# Antibody mutations at the surface of ribosomal protein bS6

The antibody Fv studied here covers a patch of strands, loops and a helix edge on bS6, a protein of the bacterial small ribosomal subunit. The patch mixes aromatic, acidic and basic side chains. All structures and binding outcomes here are computed predictions, not measurements.

Target: MAKRYYETTRHYESVFVLKPTLTEEEVQRRLQEIRETIQKKGGQILQEEDWGIKKLAYPIKNFQHGRYFIFRITSSNPELPNHLDFYYKISDDIIRWLNFQVKVKEGKNA

Starting antibody: VH: EVQLVQSGAEVKKPGASVKVSCKASGYTFTSYQIHWVRQAPGQGLEWIGYIAPYSGITTYRRKFQGRVTMTADTSTSTVYMELSSLRSEDTAVYYCARFVYDDNGRYDAYWGQGTLVTVSS VL: DVQVTQSPSSLSASVGDRVTITCRSSQSLNAFLIGDDLSWYLHKPGKAPQLLIYEADTRASGVPDRFSGSGSGTDFTLTISSLQPEDFATYYCQQDYPGIYTFGQGTKVEIK

This is the structural model for those sequences.
């Protein structure tokens, strides 16, 4: 059997901010596209958080507020953050994002 | 007008579970999160978690992770908070609350009337 | 989890006094480019909490101008410029550190 040197599970967090003017239906449609993109690129979403509308420390694209989400993701694809960066960059209703790897203590705390 | 109406007081024994309801009216139920906050006798306010009713997304304070479950029924505009493995220190008034920015960017908080849960042997 | 500490735990004051309550967070509230998300509540027994201040310094609708908030980052202050009889209550600061709400332990304001 080939060694599995390249099948390291990594943990990522994807924080993204939607325009505050979206309807809940529009928000849910965008979330579904994001979930599908993550899954297609080899990610598994462990947790989704909806931080609701937050006031921004400074305006972004003339918005004073934004709807914040964080997805906590596992993947063996080291390019997953780059794929998400590109997807968010070309999405008009996503006004800000940050994708980053997190170090988690592996073991009993799942 | 926005209203959050909670179920009545409960008396439970240690080890049991309790499920408190919060019925919302006066706004679009699926558009806003509902939070749960409790206050034990002689203690301060303690946030438990929230649910986003449309998606079912929940976040719980670490202390309650594994013992609390929040659910929403969009057909009745009602949120439920269930707390299991009850202990005497879970005796508290439990509030549901809606913390929200309105369309004008003004922040407001709407609270239910509170539900007393008493855990005693 | 973020720790939020109020000072003092209680105080005695007379009508007309200036009252200052402080709130300190163990972490800055400025994560992910979110502004200072700190609120102040008034709570009386048998009633639901009442929002006084949000975003550190903005009064909620219908709140008298004797209530003011200030501060940023980790240190915040609620000031009541001239205490009224209806202001004897317990006051809480509440921080939203991305997705986790944390209340301070409370400050009881009692009549002297």
């Amino acid at each position: 059997m080939a060694k599995r040197y390249y099948e390291t599970t990594r943990h990522y967090e994807s924080v993204f901010v939607l325009k505050p003017t979206l309807t809940e239906e529009e928000v849910q449609r965008r979330l579904q596209e994001i979930r599908e993109t993550i899954q297609k690129k080899g990610g598994q979403i462990l947790q989704e958080e909806d931080w609701g509308i937050k006031k921004l420390a400074y305006p972004i694209k003339n918005f004073q507020h934004g709807r914040y989400f964080i997805f906590r993701i596992t993947s063996s694809n080291p390019e997953l953050p780059n794929h998400l960066d590109f997807y968010y960059k070309i999405s008009d209703d996503i006004i800000r994002w940050l994708n980053f790897q997190v170090k988690v203590k592996e073991g009993k705390n799942a | 007008e926005v209203q959050l109406v909670q179920s009545g007081a409960e008396v439970k024994k240690p080890g049991a579970s309790v499920k408190v309801s919060c019925k919302a009216s006066g706004y679009t139920f699926t558009s806003y999160q509902i939070h749960w906050v409790r206050q034990a006798p002689g203690q301060g306010l303690e946030w438990i978690g929230y649910i986003a009713p449309y998606s079912g997304i929940t976040t719980y304070r670490r202390k309650f992770q594994g013992r609390v479950t929040m659910t929403a029924d969009t057909s009745t505009s009602t949120v439920y908070m269930e707390l299991s493995s009850l202990r005497s220190e879970d005796t508290a008034v439990y509030y549901c609350a809606r913390f929200v920015y309105d369309d004008n960017g003004r922040y407001d908080a709407y609270w239910g009337q509170g539900t007393l849960v008493t855990v005693s042997s | 989890d973020v720790q939020v500490t109020q000072s003092p735990s209680s105080l005695s004051a007379s009508v007309g006094d200036r009252v200052t309550i402080t709130c300190r967070s163990s972490q800055s509230l400025n994560a992910f480019l979110i502004g200072d998300d700190l609120s102040w509540y008034l709570h009386k027994p048998g009633k639901a909490p009442q929002l006084l201040i949000y975003e550190a310094d903005t009064r909620a609708s219908g709140v008298p101008d004797r209530f003011s908030g200030s501060g940023s980052g980790t240190d915040f202050t609620l000031t009541i410029s001239s205490l009224q009889p209806e202001d004897f209550a317990t006051y809480y600061c509440q921080q939203d550190y991305p997705g986790i709400y944390t209340f301070g332990q409370g400050t009881k304001v009692e009549i002297k």

Numbering is sequential along each chain. Each variant is compared with the baseline, the best design so far.

## Light-chain methionine in place of Ile34 and alanine in place of Gly35

Is this pair predicted to be harmful or helpful?

Result: Harmful, apparently, so the baseline stays. Met34 adds contact with target Trp51, while Ala35 keeps the backbone hydrogen bond to target Lys55 and rests against that residue. However, heavy-chain Gln33 loses a hydrogen bond to target Asp50, which may outweigh the gains.

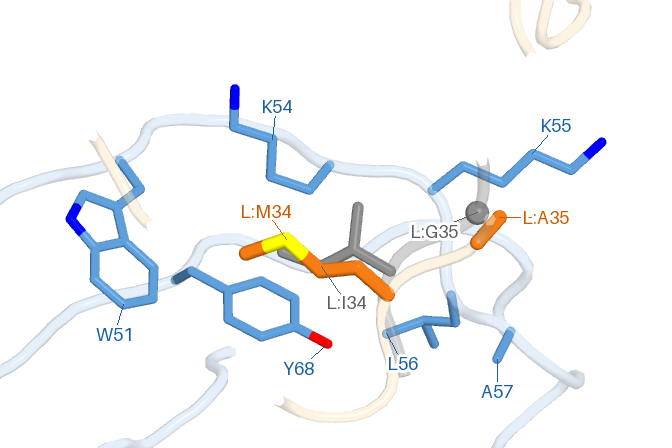
Light-chain Met34 and Ala35 with target Trp51, Lys54 and Lys55; old side chains are gray, new ones orange and target residues blue. Only one of the repeated predictions is pictured each time, with dashes for its possible hydrogen bonds; some don't hold up in repeat predictions, and the text doesn't count them.

## Heavy-chain lysine in place of Tyr50 and glutamine in place of Ser55

In modelled binding, is this an improvement or a regression?

Result: A large regression, and the pair is dropped. Tyr50 lies against target Asp50 and hydrogen-bonds to its backbone, whereas Ser55 only grazes target Gln28. The variant cannot be placed reliably, so blaming the lost tyrosine is an inference.

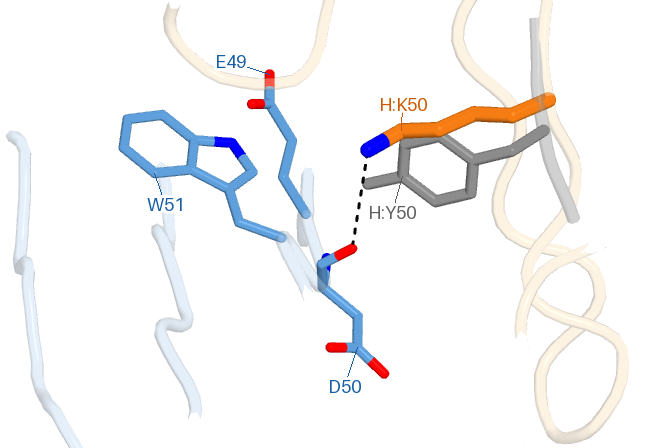
Heavy-chain lysine in place of Tyr50, with target Glu49, Asp50 and Trp51.

## Heavy-chain tyrosine in place of Ser55, light-chain tryptophan in place of Glu55

Quick check on the prediction: gain, loss, or wash?

Result: A large loss, and neither is kept. Glu55 forms a salt bridge with target Lys55, which neutral tryptophan cannot replace. Added bulk at either position may also matter, but the new geometry is uncertain.

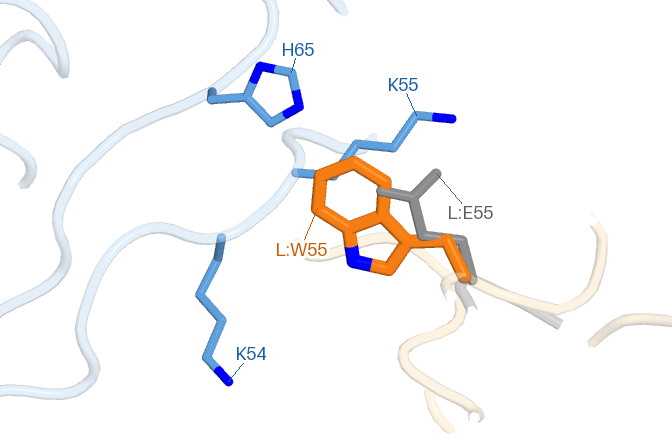
Light-chain tryptophan in place of Glu55, with target Lys54, Lys55 and His65.

## Heavy-chain lysine in place of Gly105, light-chain isoleucine in place of Gly99

Does predicted binding survive these mutations intact?

Result: No, it weakens sharply, and the baseline stands. Gly105 skims target His65, and Gly99 skims target Trp51. No dependable arrangement emerges for the variant, so contacts cannot explain the drop.

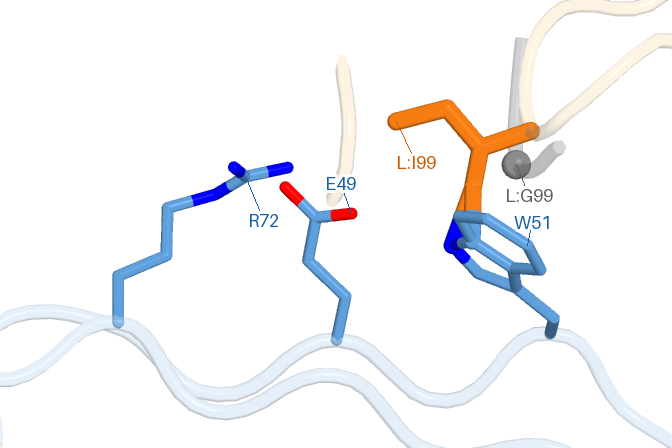
Light-chain isoleucine in place of Gly99, with target Glu49, Trp51 and Arg72.

## Heavy-chain tyrosine in place of Ser31 and phenylalanine in place of Tyr50

Is the computed effect harmful or helpful?

Result: Very harmful, apparently, so both are discarded. Ser31 has little contact with target Glu24. Phenylalanine keeps the ring of Tyr50 but lacks the hydroxyl for bonding to the backbone of target Asp50. That is a plausible cause, though the variant's placement is unresolved.

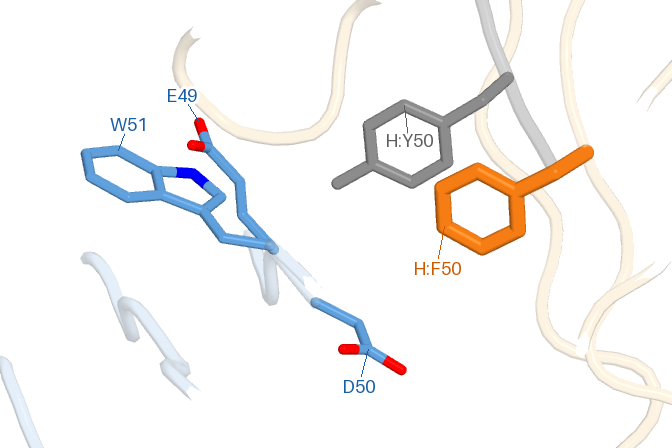
Heavy-chain phenylalanine in place of Tyr50, with target Asp50 and Trp51.

## Heavy-chain isoleucine in place of Thr59, light-chain tyrosine in place of Gly99

Is binding expected to improve or regress?

Result: It regresses, leaving the baseline unchanged. Two glancing contacts become fuller: Ile59 with target Glu49, and Tyr99 with target Trp51. Yet heavy-chain Gln33 loses a hydrogen bond to target Asp50, perhaps because the added bulk shifts the fit.

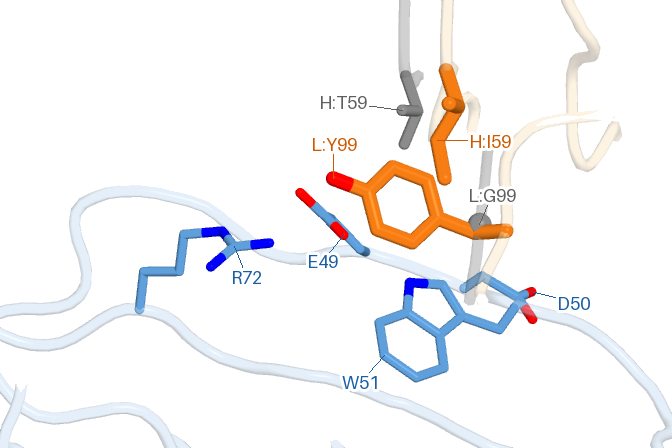
Heavy-chain Ile59 and light-chain Tyr99, with target Glu49, Asp50 and Trp51.

## Heavy-chain lysine in place of Tyr54, light-chain phenylalanine in place of Leu33

Is this a predicted gain, loss, or wash?

Result: A gain, and both enter the baseline. Like the tyrosine, the lysine touches target Glu24 and Gln28, and its charge may suit the glutamate. Phe33 retains the backbone bond to target Ala57 and contact with target Arg96, but leaves target Tyr58. Neighboring light-chain Phe32 now reaches target Leu98. Either mutation could be responsible.

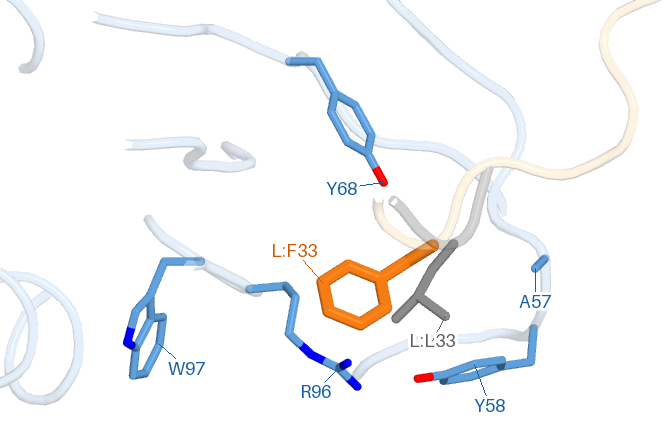
Light-chain phenylalanine in place of Leu33, with target Ala57, Tyr58 and Arg96.

## Light-chain methionine in place of Ile34 and arginine in place of Pro98

Does modelled binding come through intact?

Result: Yes, and it improves, so both carry forward. Met34 matches the baseline isoleucine's contacts with target Trp51, Lys54 and Tyr68. Arg98 stays against target Trp51, trading proline's backbone hydrogen bond there for a salt bridge with target Glu13. That charge pair may explain the gain, though it is not tested alone.

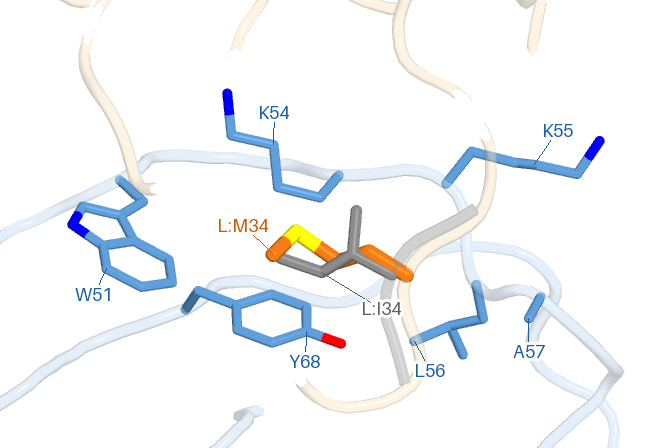
Light-chain methionine in place of Ile34, with target Trp51, Lys54 and Tyr68.

## Light-chain leucine in place of Phe33 and glutamate in place of Met34

Should we expect harm or help?

Result: Considerable predicted harm, so the baseline holds. Leu33 regains target Tyr58, but Glu34 loses target Trp51, and light-chain Tyr101 loses its hydrogen bond to target Lys54. Light-chain Arg98 also sits near the like-charged target Arg72. A carboxylate probably suits the aromatic surroundings poorly.

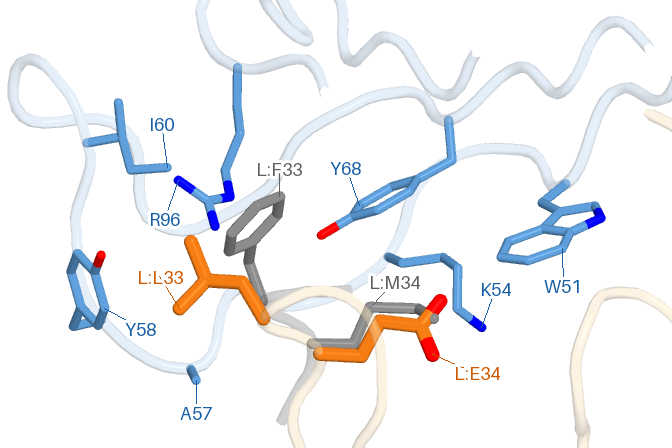
Light-chain Leu33 and Glu34, with target Trp51, Tyr58 and Tyr68.

## Light-chain glutamate in place of Met34 and proline in place of Arg98

For computed binding, is this an improvement or a regression?

Result: A severe regression, and neither is retained. Proline cannot form the salt bridge to target Glu13, and glutamate puts charge where methionine meets aromatic rings. Both explanations are tentative without a trustworthy structure.

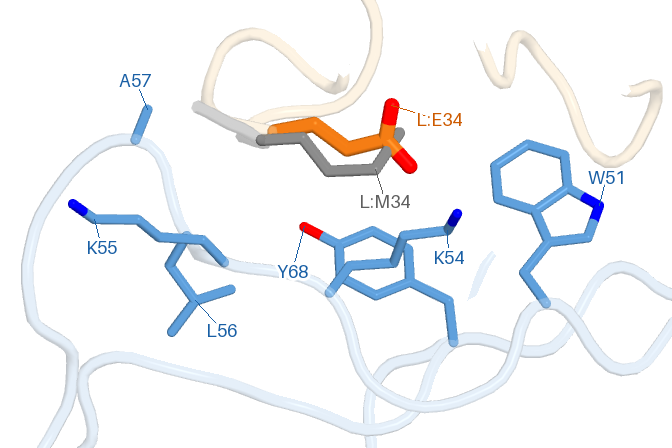
Light-chain glutamate in place of Met34, with target Trp51, Lys54 and Tyr68.

## Heavy-chain asparagine in place of Tyr50, light-chain phenylalanine in place of Arg98

What does the prediction show: gain, loss, or wash?

Result: A large loss, so the baseline remains. The shorter Asn50 gives up tyrosine's hold on target Asp50 and finds no lasting partner. Phe98 touches target Trp51 and bonds to it through the backbone, but the bridge to target Glu13 is gone. Both losses may contribute.

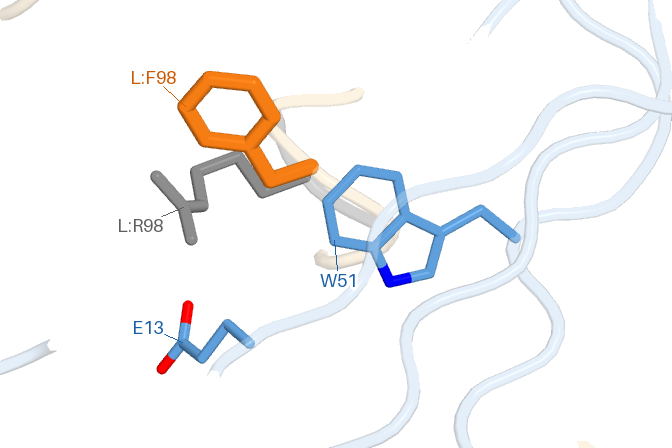
Light-chain phenylalanine in place of Arg98, with target Glu13 and Trp51.

## Heavy-chain leucine in place of Gly105, light-chain methionine in place of Asp96

Does predicted binding survive this pair?

Result: Yes, and it improves, giving a new baseline. Leu105 settles against target Ile53 and His65, where glycine offers little. Met96 exchanges a salt bridge with target Lys54 for packing against that lysine and target Trp51. Heavy-chain Tyr101 adds contacts with target Lys54 and Lys55. Extra packing seemingly outweighs the polar losses, which include the light-chain Glu55 salt bridge and a heavy-chain Gln33 hydrogen bond.

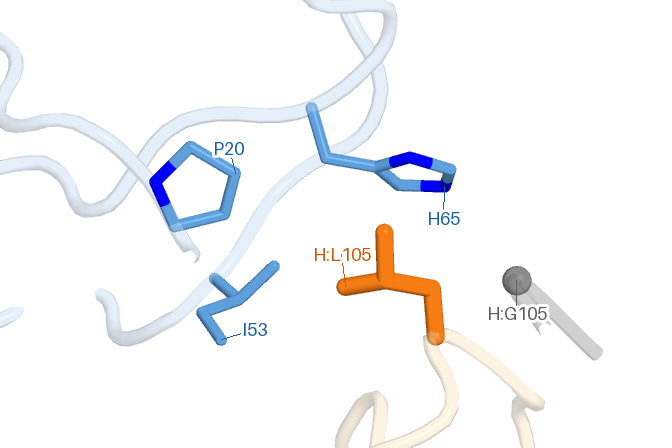
Heavy-chain leucine in place of Gly105, with target Pro20, Ile53 and His65.

## Light-chain leucine in place of Phe33 and proline in place of Arg98

Are these reversions modelled as harmful or helpful?

Result: Very harmful, apparently, and both are set aside. Leu33 recovers target Tyr58 and Pro98 its backbone bond to target Trp51. However, the bridge to target Glu13 disappears, and heavy-chain Tyr101 leaves target Lys54 and Lys55, suggesting a wider change in fit.

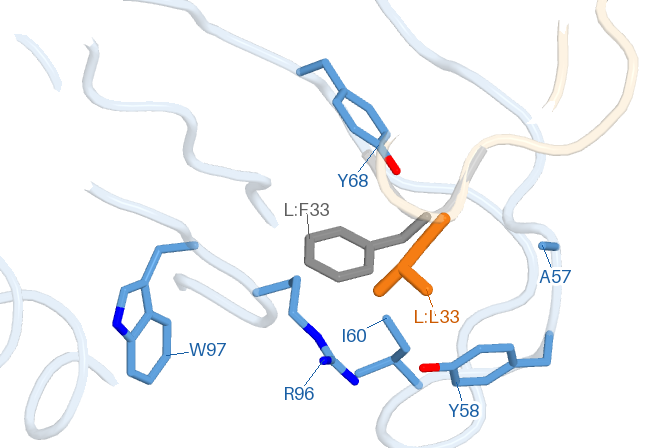
Light-chain leucine in place of Phe33, with target Ala57, Tyr58 and Arg96.

## Heavy-chain glycine in place of Val100 and phenylalanine in place of Leu105

Is predicted binding an improvement or a regression over the baseline?

Result: An improvement, and both are kept. Phe105 preserves contact with target Ile53 and His65 and extends to target Pro20, plausibly covering more nonpolar surface. Neither Val100 nor Gly100 consistently touches the target, although an indirect effect is possible.

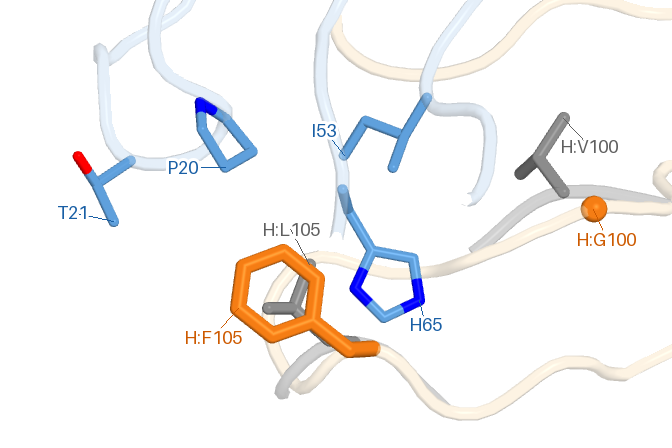
Heavy-chain Gly100 and Phe105, with target Pro20, Ile53 and His65.

## What this target wants from a binder

This last variant is the best overall, with a confidently modelled interface and far better predicted binding than the start.

Final antibody: VH: EVQLVQSGAEVKKPGASVKVSCKASGYTFTSYQIHWVRQAPGQGLEWIGYIAPKSGITTYRRKFQGRVTMTADTSTSTVYMELSSLRSEDTAVYYCARFGYDDNFRYDAYWGQGTLVTVSS VL: DVQVTQSPSSLSASVGDRVTITCRSSQSLNAFFMGDDLSWYLHKPGKAPQLLIYEADTRASGVPDRFSGSGSGTDFTLTISSLQPEDFATYYCQQMYRGIYTFGQGTKVEIK

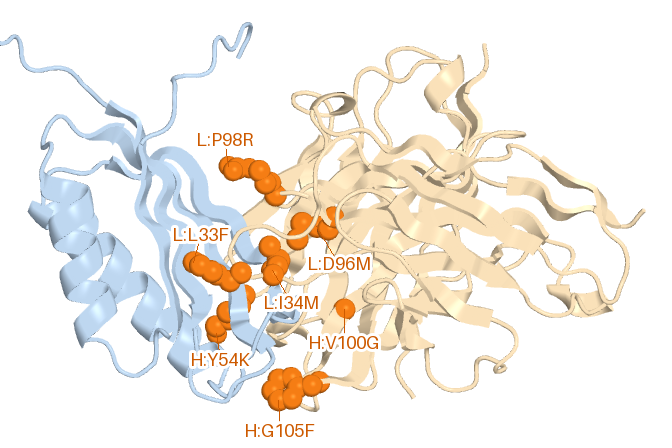
The final complex, with the target pale blue, the antibody pale orange and mutated side chains as orange spheres.

In the light chain, the predictions favor aromatic Phe32 and Phe33, nonpolar Met34 and Met96 around target Trp51 and Lys54, and complementary charges: Arg98 for target Glu13 and Asp37 for target Lys54. Backbone bonds from light-chain positions 33 and 35 hold target Ala57 and Lys55.

In the heavy chain, they favor Tyr50 with its hydroxyl at target Asp50, Lys54 near target Glu24, and Tyr101 plus a large hydrophobic residue at 105 over target Ile53 and His65.

They disfavor replacing heavy-chain Tyr50, removing light-chain Arg98 or putting an acid at light-chain position 34, and added contact alone does not ensure a gain. Because the mutations come in pairs, each single-position preference remains an inference.